Researcher: The target is a DUF2218 domain-containing protein from Yersiniaceae: MFNSIAIVETPHAANYLRKLCIHWQQRFTVEFDTKSGTIDFGNGETTHISVTDRSLKICVSAPQKNCVNELEQIVEEHINRFSRKESLFFNWRMSD

The starting antibody Fv is: VH: QVQLQQSGPGLVKPSGTLSLTCAVSGASITGRYSWSWVRQSPGRGLEWIGGINANGNTNYSPSLKSRVTMSVDQPKNQFSLHLTSVTAADTAVYYCARYEDGLKYWGQGTLVTVSS VL: DIQLTQSPSSLSVSVGDRVTITCRASQAINSLLAWYQQKPGKAPKLLLYADDILDSGVPSRFSGSGSGTDFTLTISSLQPEDFATYYCQHDDKFIFFGGGTKVEIK

Here is the predicted structure of the unmutated complex.
Amino acid sequence: MFNSIAIVETPHAANYLRKLCIHWQQRFTVEFDTKSGTIDFGNGETTHISVTDRSLKICVSAPQKNCVNELEQIVEEHINRFSRKESLFFNWRMSD
Amino acid sequence: QVQLQQSGPGLVKPSGTLSLTCAVSGASITGRYSWSWVRQSPGRGLEWIGGINANGNTNYSPSLKSRVTMSVDQPKNQFSLHLTSVTAADTAVYYCARYEDGLKYWGQGTLVTVSS
Amino acid sequence: DIQLTQSPSSLSVSVGDRVTITCRASQAINSLLAWYQQKPGKAPKLLLYADDILDSGVPSRFSGSGSGTDFTLTISSLQPEDFATYYCQHDDKFIFFGGGTKVEIK
């Protein structure tokens, strides 16, 4: 199992968590509260997201390394749909 | 490219079961999308009935949950709607649709009339 | 359940008019709003999702805005092909549609 983590500095982290989890509830199995959420993409592919007042921590997990890179792009793209008024930096680091 | 083709009877007797099938071409039913049924009538407008998410889990509208089942037939690349104990209030045009970031691809619609 | 109220229910307009359609939620919604166009005898067509993102191939004269309980769809300069009924939809655990707004030729 391979993991990649990004810590994104933003004062709007809780808003992005909420919007992403609600948006993906129709396509995927999602569990979330005001502080964290987990999205199950199937086939061992998941993302776990947690927030503080100033940061969004994203962990993507997949059974294959190239799938991790795909999940990074998918999650980053969808969060950027909600953050159009600011630039976000996703410093992805593998942690396997 | 992606096409949703509906089939099923257009006339159902009161207290009977409405059954519709949506055949998917140009994409696999097992992709990272969810599949929905929506109906439309003059008195009720557009009403989402329910759907099957990419993980195969079903989610039904609270007002219809007690009467609805949905299923996937993977080998035939199809998904189906069953609505039991129908009344005249269930007369509507029924659509299947694929959810992506909204309901993007729709079937052609099937008018189902509930009548004696 | 969250109810979506569209206003107006219908309007009569001319080609070239600026058209604004509103969608009001009964309580603040946690989901993103979508908008659909429907012509008689056809399935709805997705126009916008996530409040204001245009679906591919949708003309830029369509735009969305709003937050919380109040959302709008704007057509900046109405074209002949824009006469249709428009629906809003919020995207939550369940899916709920507005009652529709019929845009008719004056």
């Amino acid at each position: 199992m391979f993991n990649s983590i990004a810590i994104v500095e933003t004062p709007h982290a809780a808003n992005y968590l909420r919007k992403l989890c609600i948006h993906w509830q129709q396509r995927f199995t999602v569990e979330f509260d005001t502080k964290s959420g987990t999205i199950d993409f199937g086939n061992g592919e998941t993302t776990h997201i947690s927030v503080t007042d100033r940061s969004l921590k994203i962990c993507v997990s997949a059974p294959q390394k190239n799938c991790v890179n795909e999940l990074e792009q998918i999650v980053e793209e969808h969060i950027n749909r909600f953050s159009r008024k600011e630039s976000l930096f996703f410093n992805w680091r593998m942690s396997d | 490219q992606v096409q949703l083709q509906q089939s099923g009877p257009g006339l159902v007797k009161p207290s009977g079961t409405l059954s519709l099938t949506c055949a998917v071409s140009g994409a696999s039913i097992t992709g990272r999308y969810s599949w929905s049924w929506v109906r439309q009538s003059p008195g009720r407008g557009l009403e989402w009935i329910g759907g099957i998410n990419a993980n195969g889990n079903t989610n039904y509208s609270p007002s219809l949950k007690s009467r609805v089942t949905m299923s996937v037939d993977q080998p035939k690349n199809q998904f189906s709607l069953h609505l039991t104990s129908v009344t005249a209030a269930d007369t509507a045009v029924y659509y299947c649709a694929r959810y992506e970031d909204g309901l993007k691809y729709w079937g052609q619609g099937t008018l189902v009339t509930v009548s004696s | 359940d969250i109810q979506l109220t569209q206003s107006p229910s219908s309007l009569s307009v001319s080609v070239g008019d600026r058209v604004t359609i509103t969608c009001r939620a009964s309580q603040a919604i946690n989901s993103l709003l979508a908008w659909y166009q429907q012509k008689p005898g056809k399935a709805p067509k997705l126009l916008l999702y996530a409040d204001d993102i245009l679906d591919s191939g949708v003309p830029s004269r369509f735009s969305g805005s709003g937050s919380g309980t109040d959302f709008t769809l704007t057509i900046s300069s109405l074209q002949p092909e824009d006469f249709a009924t428009y629906y809003c939809q919020h995207d939550d655990k369940f899916i709920f549609f507005g009652g529709g707004t019929k845009v008719e030729i004056k």

Where do they meet?

Modeller: Mainly along the target's helical Arg18 to Arg27, the adjoining Phe28 and Thr29, and patches around Glu45 and Arg81. Numbering is sequential along each chain; binder residues carry VH or VL, and the rest are the target's. Every structure and outcome here is predicted, not measured.

Researcher: Does VH Asn53 to Leu, in CDR-H2, make a weaker or stronger partner?

Modeller: Far weaker, in the prediction. The asparagine lies against Arg27 and Phe28 and hydrogen-bonds to Thr29. Leucine cannot make that bond, which may be why no reliable complex emerges.

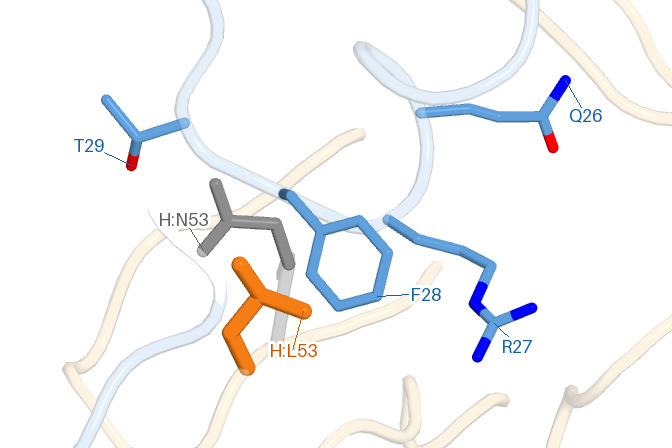
VH Asn53 to Leu (old side chain gray, new orange) beside target Gln26 through Thr29 (blue). Throughout, dashed lines are the polar contacts of just the one model drawn; the text follows the consensus of the predictions, so the two can differ.

Researcher: Would one anticipate weaker binding from VH Arg32 to Tyr with VL Leu32 to Asp?

Modeller: Yes, far weaker binding is anticipated, with no dependable placement. The CDR-H1 arginine's salt bridge to Glu45 and the CDR-L1 leucine's contact with His23 and Phe82 could each matter.

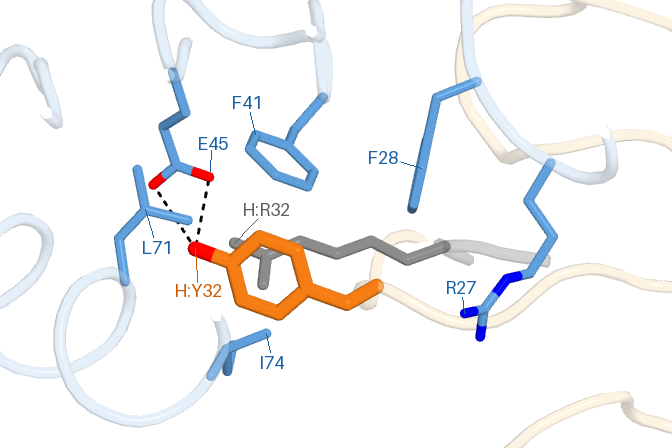
VH Arg32 to Tyr near target Phe28, Phe41 and Glu45.

Researcher: Say we engineer VH Asn53 to Phe. Gain, loss or no real change?

Modeller: A large predicted loss, again without a trustworthy pose. Like leucine, phenylalanine offers Thr29 no hydrogen bond, suggesting this spot wants something small and polar.

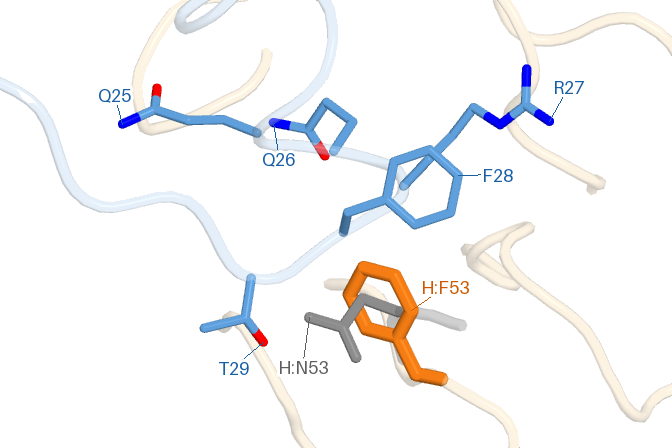
VH Asn53 to Phe, laid onto the earlier pose, beside target Gln25 through Thr29.

Researcher: Should VH Asn57 to Asp be considered a downgrade?

Modeller: No, it is predicted to be a lateral move. Either side chain hydrogen-bonds to Thr29 from CDR-H2. The starting design remains the incumbent, our best so far.

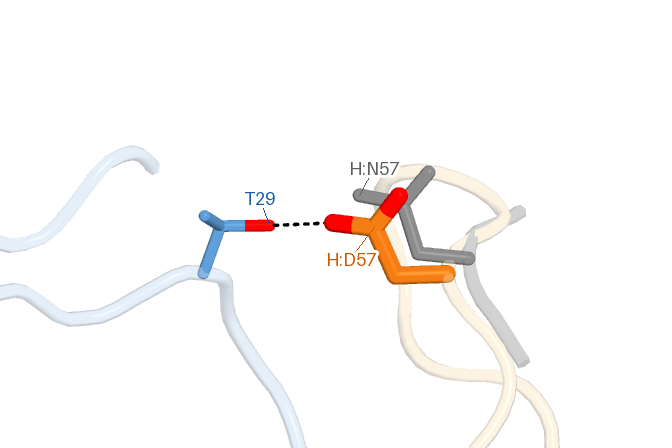
VH Asn57 to Asp beside target Thr29.

Researcher: Could VH Tyr99 to Phe, VH Asp101 to Glu and VL Asp91 to Pro, all in the third CDRs, tighten the hold?

Modeller: Yes, a tighter hold is predicted, making this the incumbent. The glutamate keeps the His23 hydrogen bond and Arg81 salt bridge and also pairs with Arg27. The phenylalanine stays against Gln26 but leaves Arg27, while the proline only grazes Ile22 and Gln26. No single mutation can take the credit.

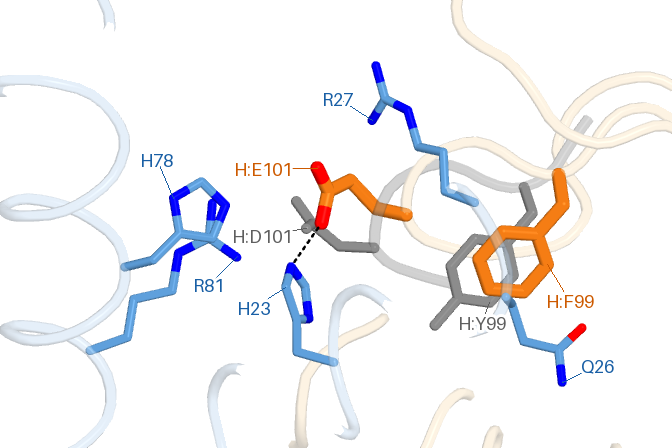
VH Asp101 to Glu and VH Tyr99 to Phe among target His23, Gln26, Arg27 and Arg81.

Researcher: I only have budget for improvements. Does VL Asn30 to Asp with VL Pro91 to Tyr qualify?

Modeller: It qualifies; predicted binding goes up, and both carry forward. In CDR-L1, the asparagine's contact with Lys19 gives way to a salt bridge with Arg18. The tyrosine rests against His23 and hydrogen-bonds to it, where proline falls short. Both plausibly help.

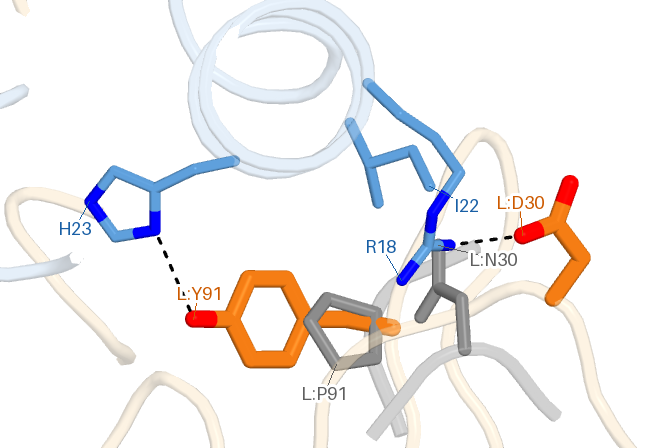
VL Asn30 to Asp and VL Pro91 to Tyr, the old binder laid onto the new pose, with target Arg18, Ile22 and His23.

Researcher: Weaker or stronger with VH Tyr33 to Asn, VH Asn53 to Leu and VL Asp52 to Glu?

Modeller: Far weaker, it appears from the model, with no convincing pose. The originals meet Arg27, Thr29 and Arg84, respectively. The leucine is damaging alone in the starting design, so it may suffice here.

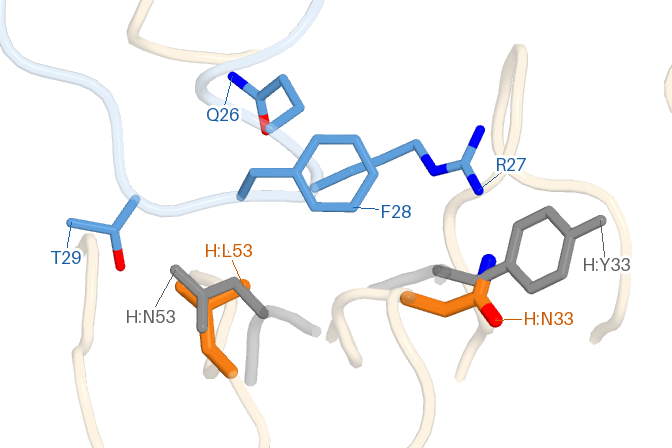
VH Asn53 to Leu and VH Tyr33 to Asn beside target Gln26 through Thr29.

Researcher: Would one anticipate worse binding on reverting VH Glu101 to Asp?

Modeller: No, better binding is expected, and this becomes the incumbent. Both acids engage His23, Arg27 and Arg81. The shorter one may seat CDR-H3 better, since VH Glu100 regains a backbone hydrogen bond to Arg27.

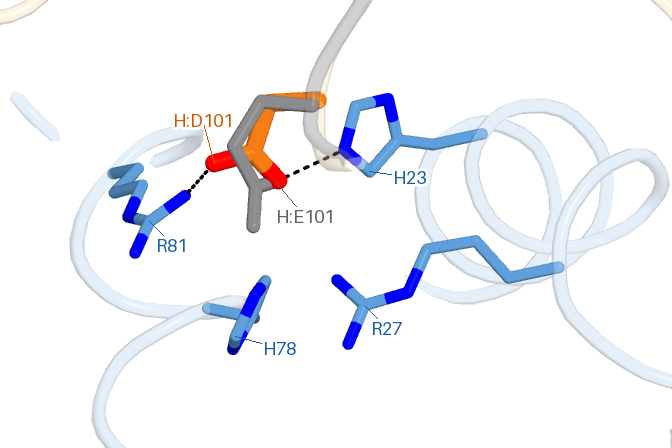
VH Glu101 to Asp among target His23, Arg27, His78 and Arg81.

Researcher: Say we introduce VH Ser34 to Gly and VH Asn57 to Glu. Gain, loss or neither?

Modeller: A predicted gain, and both stay. Glycine surrenders a CDR-H1 hydrogen bond to the Gln26 backbone, while glutamate keeps the Thr29 bond and adds packing there. VH Asn53 gains a bond to the Phe28 backbone, perhaps because the loops settle closer.

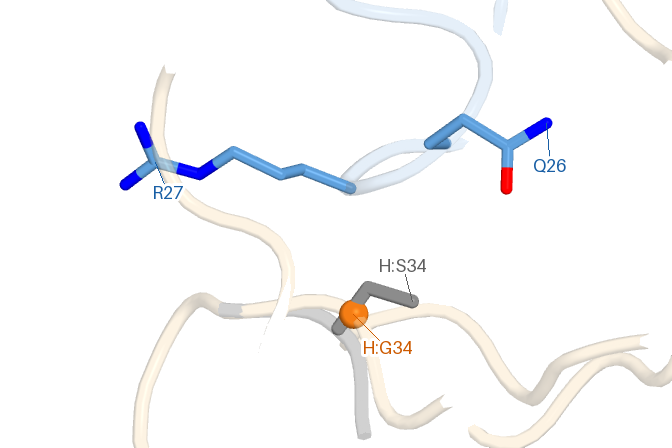
VH Ser34 to Gly beside target Gln26 and Arg27.

Researcher: Is VH Arg32 to Gly with VH Leu103 to Phe a downgrade?

Modeller: Yes, a large predicted downgrade. Glycine retains the backbone bond to Arg27 but loses the Glu45 salt bridge, packing against Phe28 and Phe41, and bonds to the Phe41 and Gly42 backbones. VH position 103 has no lasting target contact either way, so losing arginine is the likelier cause.

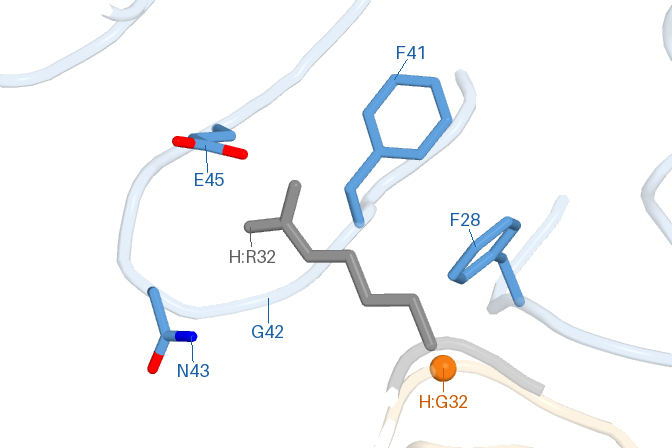
VH Arg32 to Gly near target Phe28, Phe41, Gly42 and Glu45.

Researcher: Could VH Ile52 to Val, VH Asn59 to Ala and VL Ala50 to Phe give a tighter hold?

Modeller: No, the modelled hold is far looser. The CDR-H2 mutations remove only glancing contacts with Gln26, and the CDR-L2 ring reaches His23 and Arg81 besides Phe82. However, VL Tyr49 loses His23 and Arg81, possibly crowded out, and VH Asn53 loses its Thr29 bond.

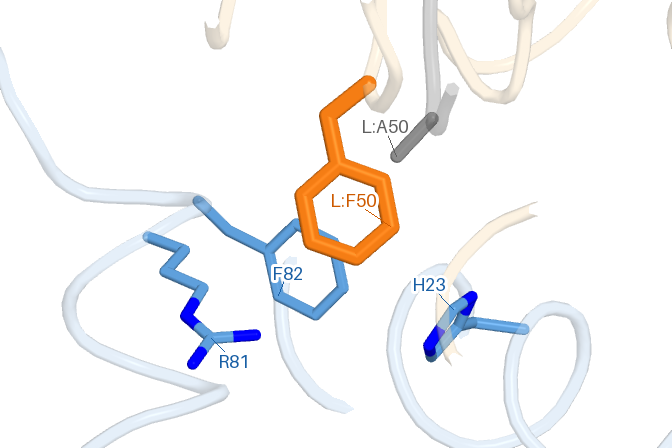
VL Ala50 to Phe among target His23, Arg81 and Phe82.

Researcher: Does VH Arg32 to Lys with VH Asp101 to Ser qualify for my budget?

Modeller: It doesn't; predicted binding goes down. Lysine preserves the Glu45 salt bridge but not the bonds that arginine's branched tip makes to Phe41 and Gly42. Neutral serine forfeits the Arg81 salt bridge and His23 bond. Either could be responsible.

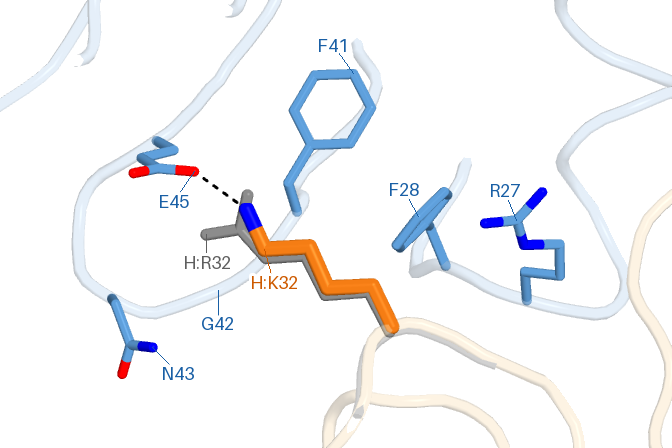
VH Arg32 to Lys near target Phe28, Phe41, Gly42 and Glu45.

Researcher: Is the partner weaker or stronger with VH Arg32 to Val and VL Ile53 to Leu?

Modeller: Far weaker, as computed. Valine still meets Phe28 but misses Phe41, Gly42 and Glu45, and VH Asn53 loses its bonds to Phe28 and Thr29. That probably outweighs the CDR-L2 leucine's added contact with Arg84.

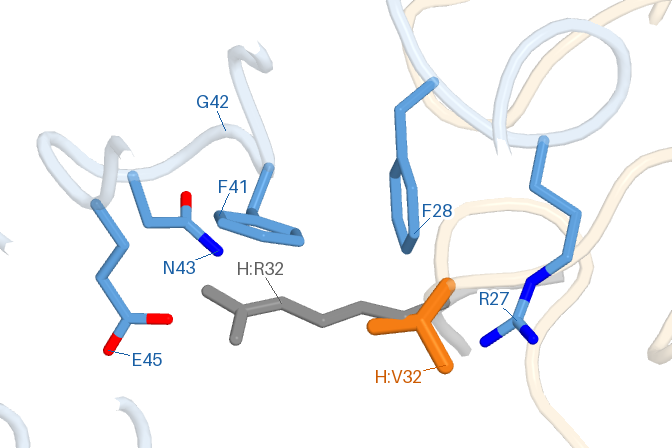
VH Arg32 to Val near target Phe28, Phe41, Gly42 and Glu45.

Researcher: Would one anticipate poorer binding from VH Gly34 to Arg, VL Ile53 to Leu and VL Tyr91 to Ile?

Modeller: Yes, far poorer binding is anticipated. With no credible pose, the reasons are tentative: arginine may not fit beside Gln26 and Arg27, and isoleucine cannot replace tyrosine's hydrogen bond to His23.

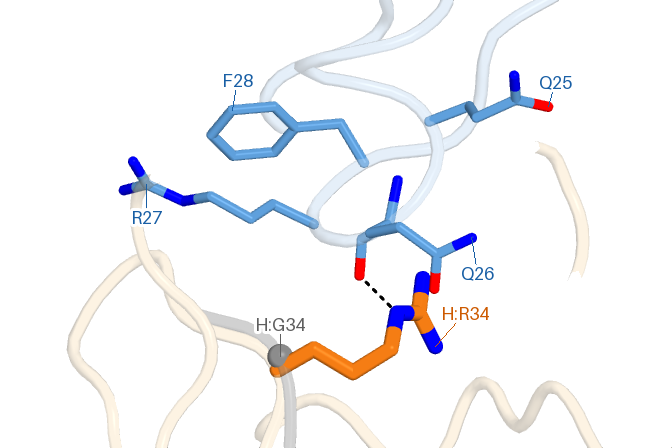
VH Gly34 to Arg beside target Gln25 through Phe28.

Researcher: Say we combine VH Arg32 to Leu, VH Ala54 to Lys and VL Asp30 to Ser. Gain, loss or neither?

Modeller: A predicted loss. The lysine keeps alanine's contacts with Arg27 and Phe28. Leucine and serine are uncharged, so the salt bridges to Glu45 and Arg18 vanish, which likely contributes.

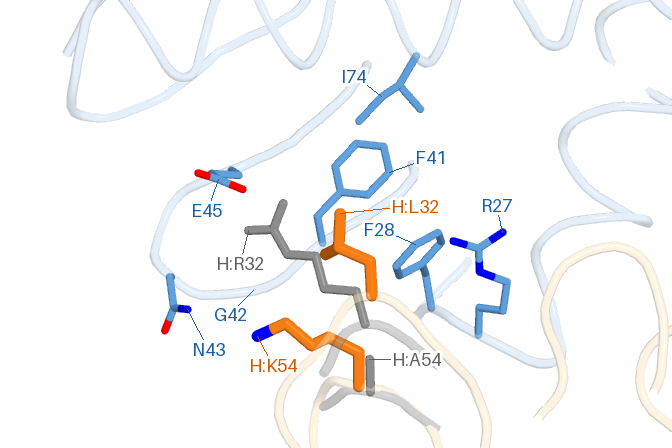
VH Arg32 to Leu and VH Ala54 to Lys near target Arg27, Phe28, Phe41 and Glu45.

Researcher: Should we consider VH Asn55 to Met with VL Tyr49 to His a downgrade?

Modeller: Yes, a steep one in the prediction. In CDR-H2, methionine trades hydrogen bonds to Thr29 and the Asp40 backbone for nonpolar contact. In the framework, the shorter histidine gives up tyrosine's His23 packing and Arg81 bond. The new packing seems a poor substitute.

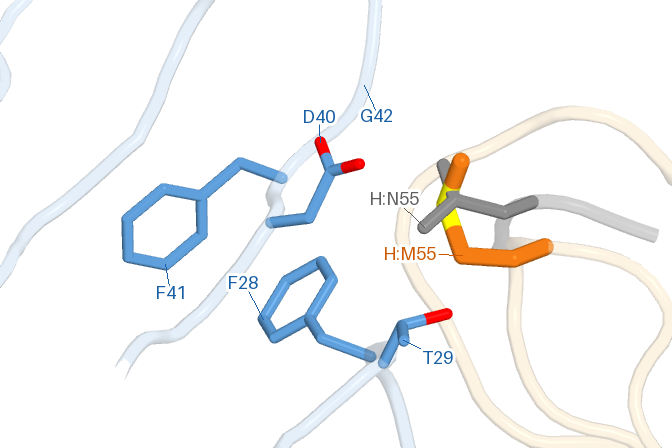
VH Asn55 to Met near target Phe28, Thr29, Asp40 and Gly42.

Researcher: Could VH Asn53 to Asp with VH Phe99 to Trp tighten the hold?

Modeller: No, the predicted hold stays similar, so the incumbent stands. Aspartate, small and polar, keeps the Thr29 bond, and tryptophan covers Gln26 and Arg27 as phenylalanine does. VH Glu57 lets go of Thr29 at no evident net cost.

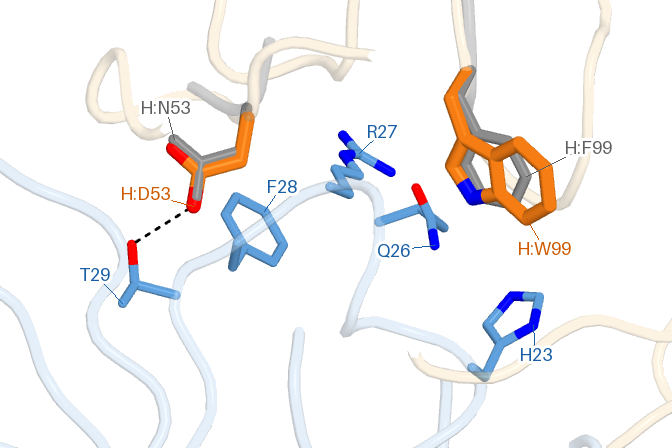
VH Asn53 to Asp and VH Phe99 to Trp with target His23 and Gln26 through Thr29.

Researcher: Does VH Asn59 to Arg earn a place in my budget?

Modeller: It doesn't; predicted binding is flat in this trial. Asparagine only brushes Gln26, and arginine merely skims Gln25 as well, suggesting a peripheral position.

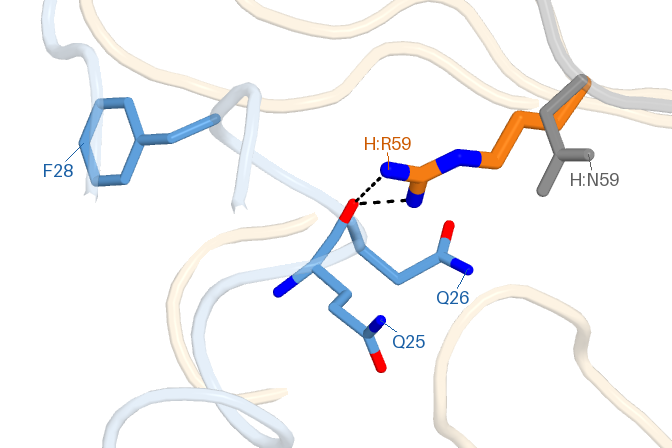
VH Asn59 to Arg near target Gln25, Gln26 and Phe28.

Researcher: Which design is best overall?

Modeller: The incumbent carrying VH Ser34 to Gly, VH Asn57 to Glu, VH Tyr99 to Phe, VL Asn30 to Asp and VL Asp91 to Tyr. It is predicted to bind far better than the start: VH: QVQLQQSGPGLVKPSGTLSLTCAVSGASITGRYGWSWVRQSPGRGLEWIGGINANGETNYSPSLKSRVTMSVDQPKNQFSLHLTSVTAADTAVYYCARFEDGLKYWGQGTLVTVSS VL: DIQLTQSPSSLSVSVGDRVTITCRASQAIDSLLAWYQQKPGKAPKLLLYADDILDSGVPSRFSGSGSGTDFTLTISSLQPEDFATYYCQHYDKFIFFGGGTKVEIK

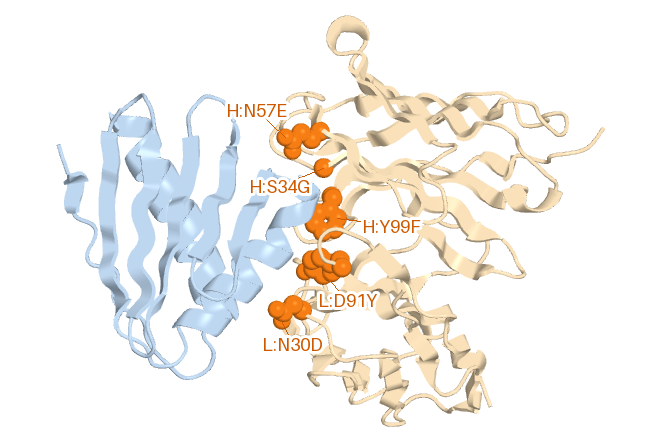
The final complex, target pale blue and binder pale orange, with side chains that differ from the start as orange spheres.

Researcher: What does this target want from a binder?

Modeller: The predictions favor matched charges: VH Arg32 reaching Glu45 and the backbone of Phe41 and Gly42, VH Asp101 rather than glutamate facing Arg81, and VL Asp30 facing Arg18. Around Thr29 they favor hydrogen bonding, from asparagine or aspartate at VH position 53, alongside VH Asn55 and VH Glu57. Aromatic rings suit the helix, with VL Tyr49 and VL Tyr91 at His23 and VH Phe99 over Gln26 and Arg27.

They argue most directly against large hydrophobic residues at VH position 53. Combined mutations also caution against replacing VH Arg32, adding bulk at VH Gly34 or VL Ala50, and trading hydrogen bonds for packing alone.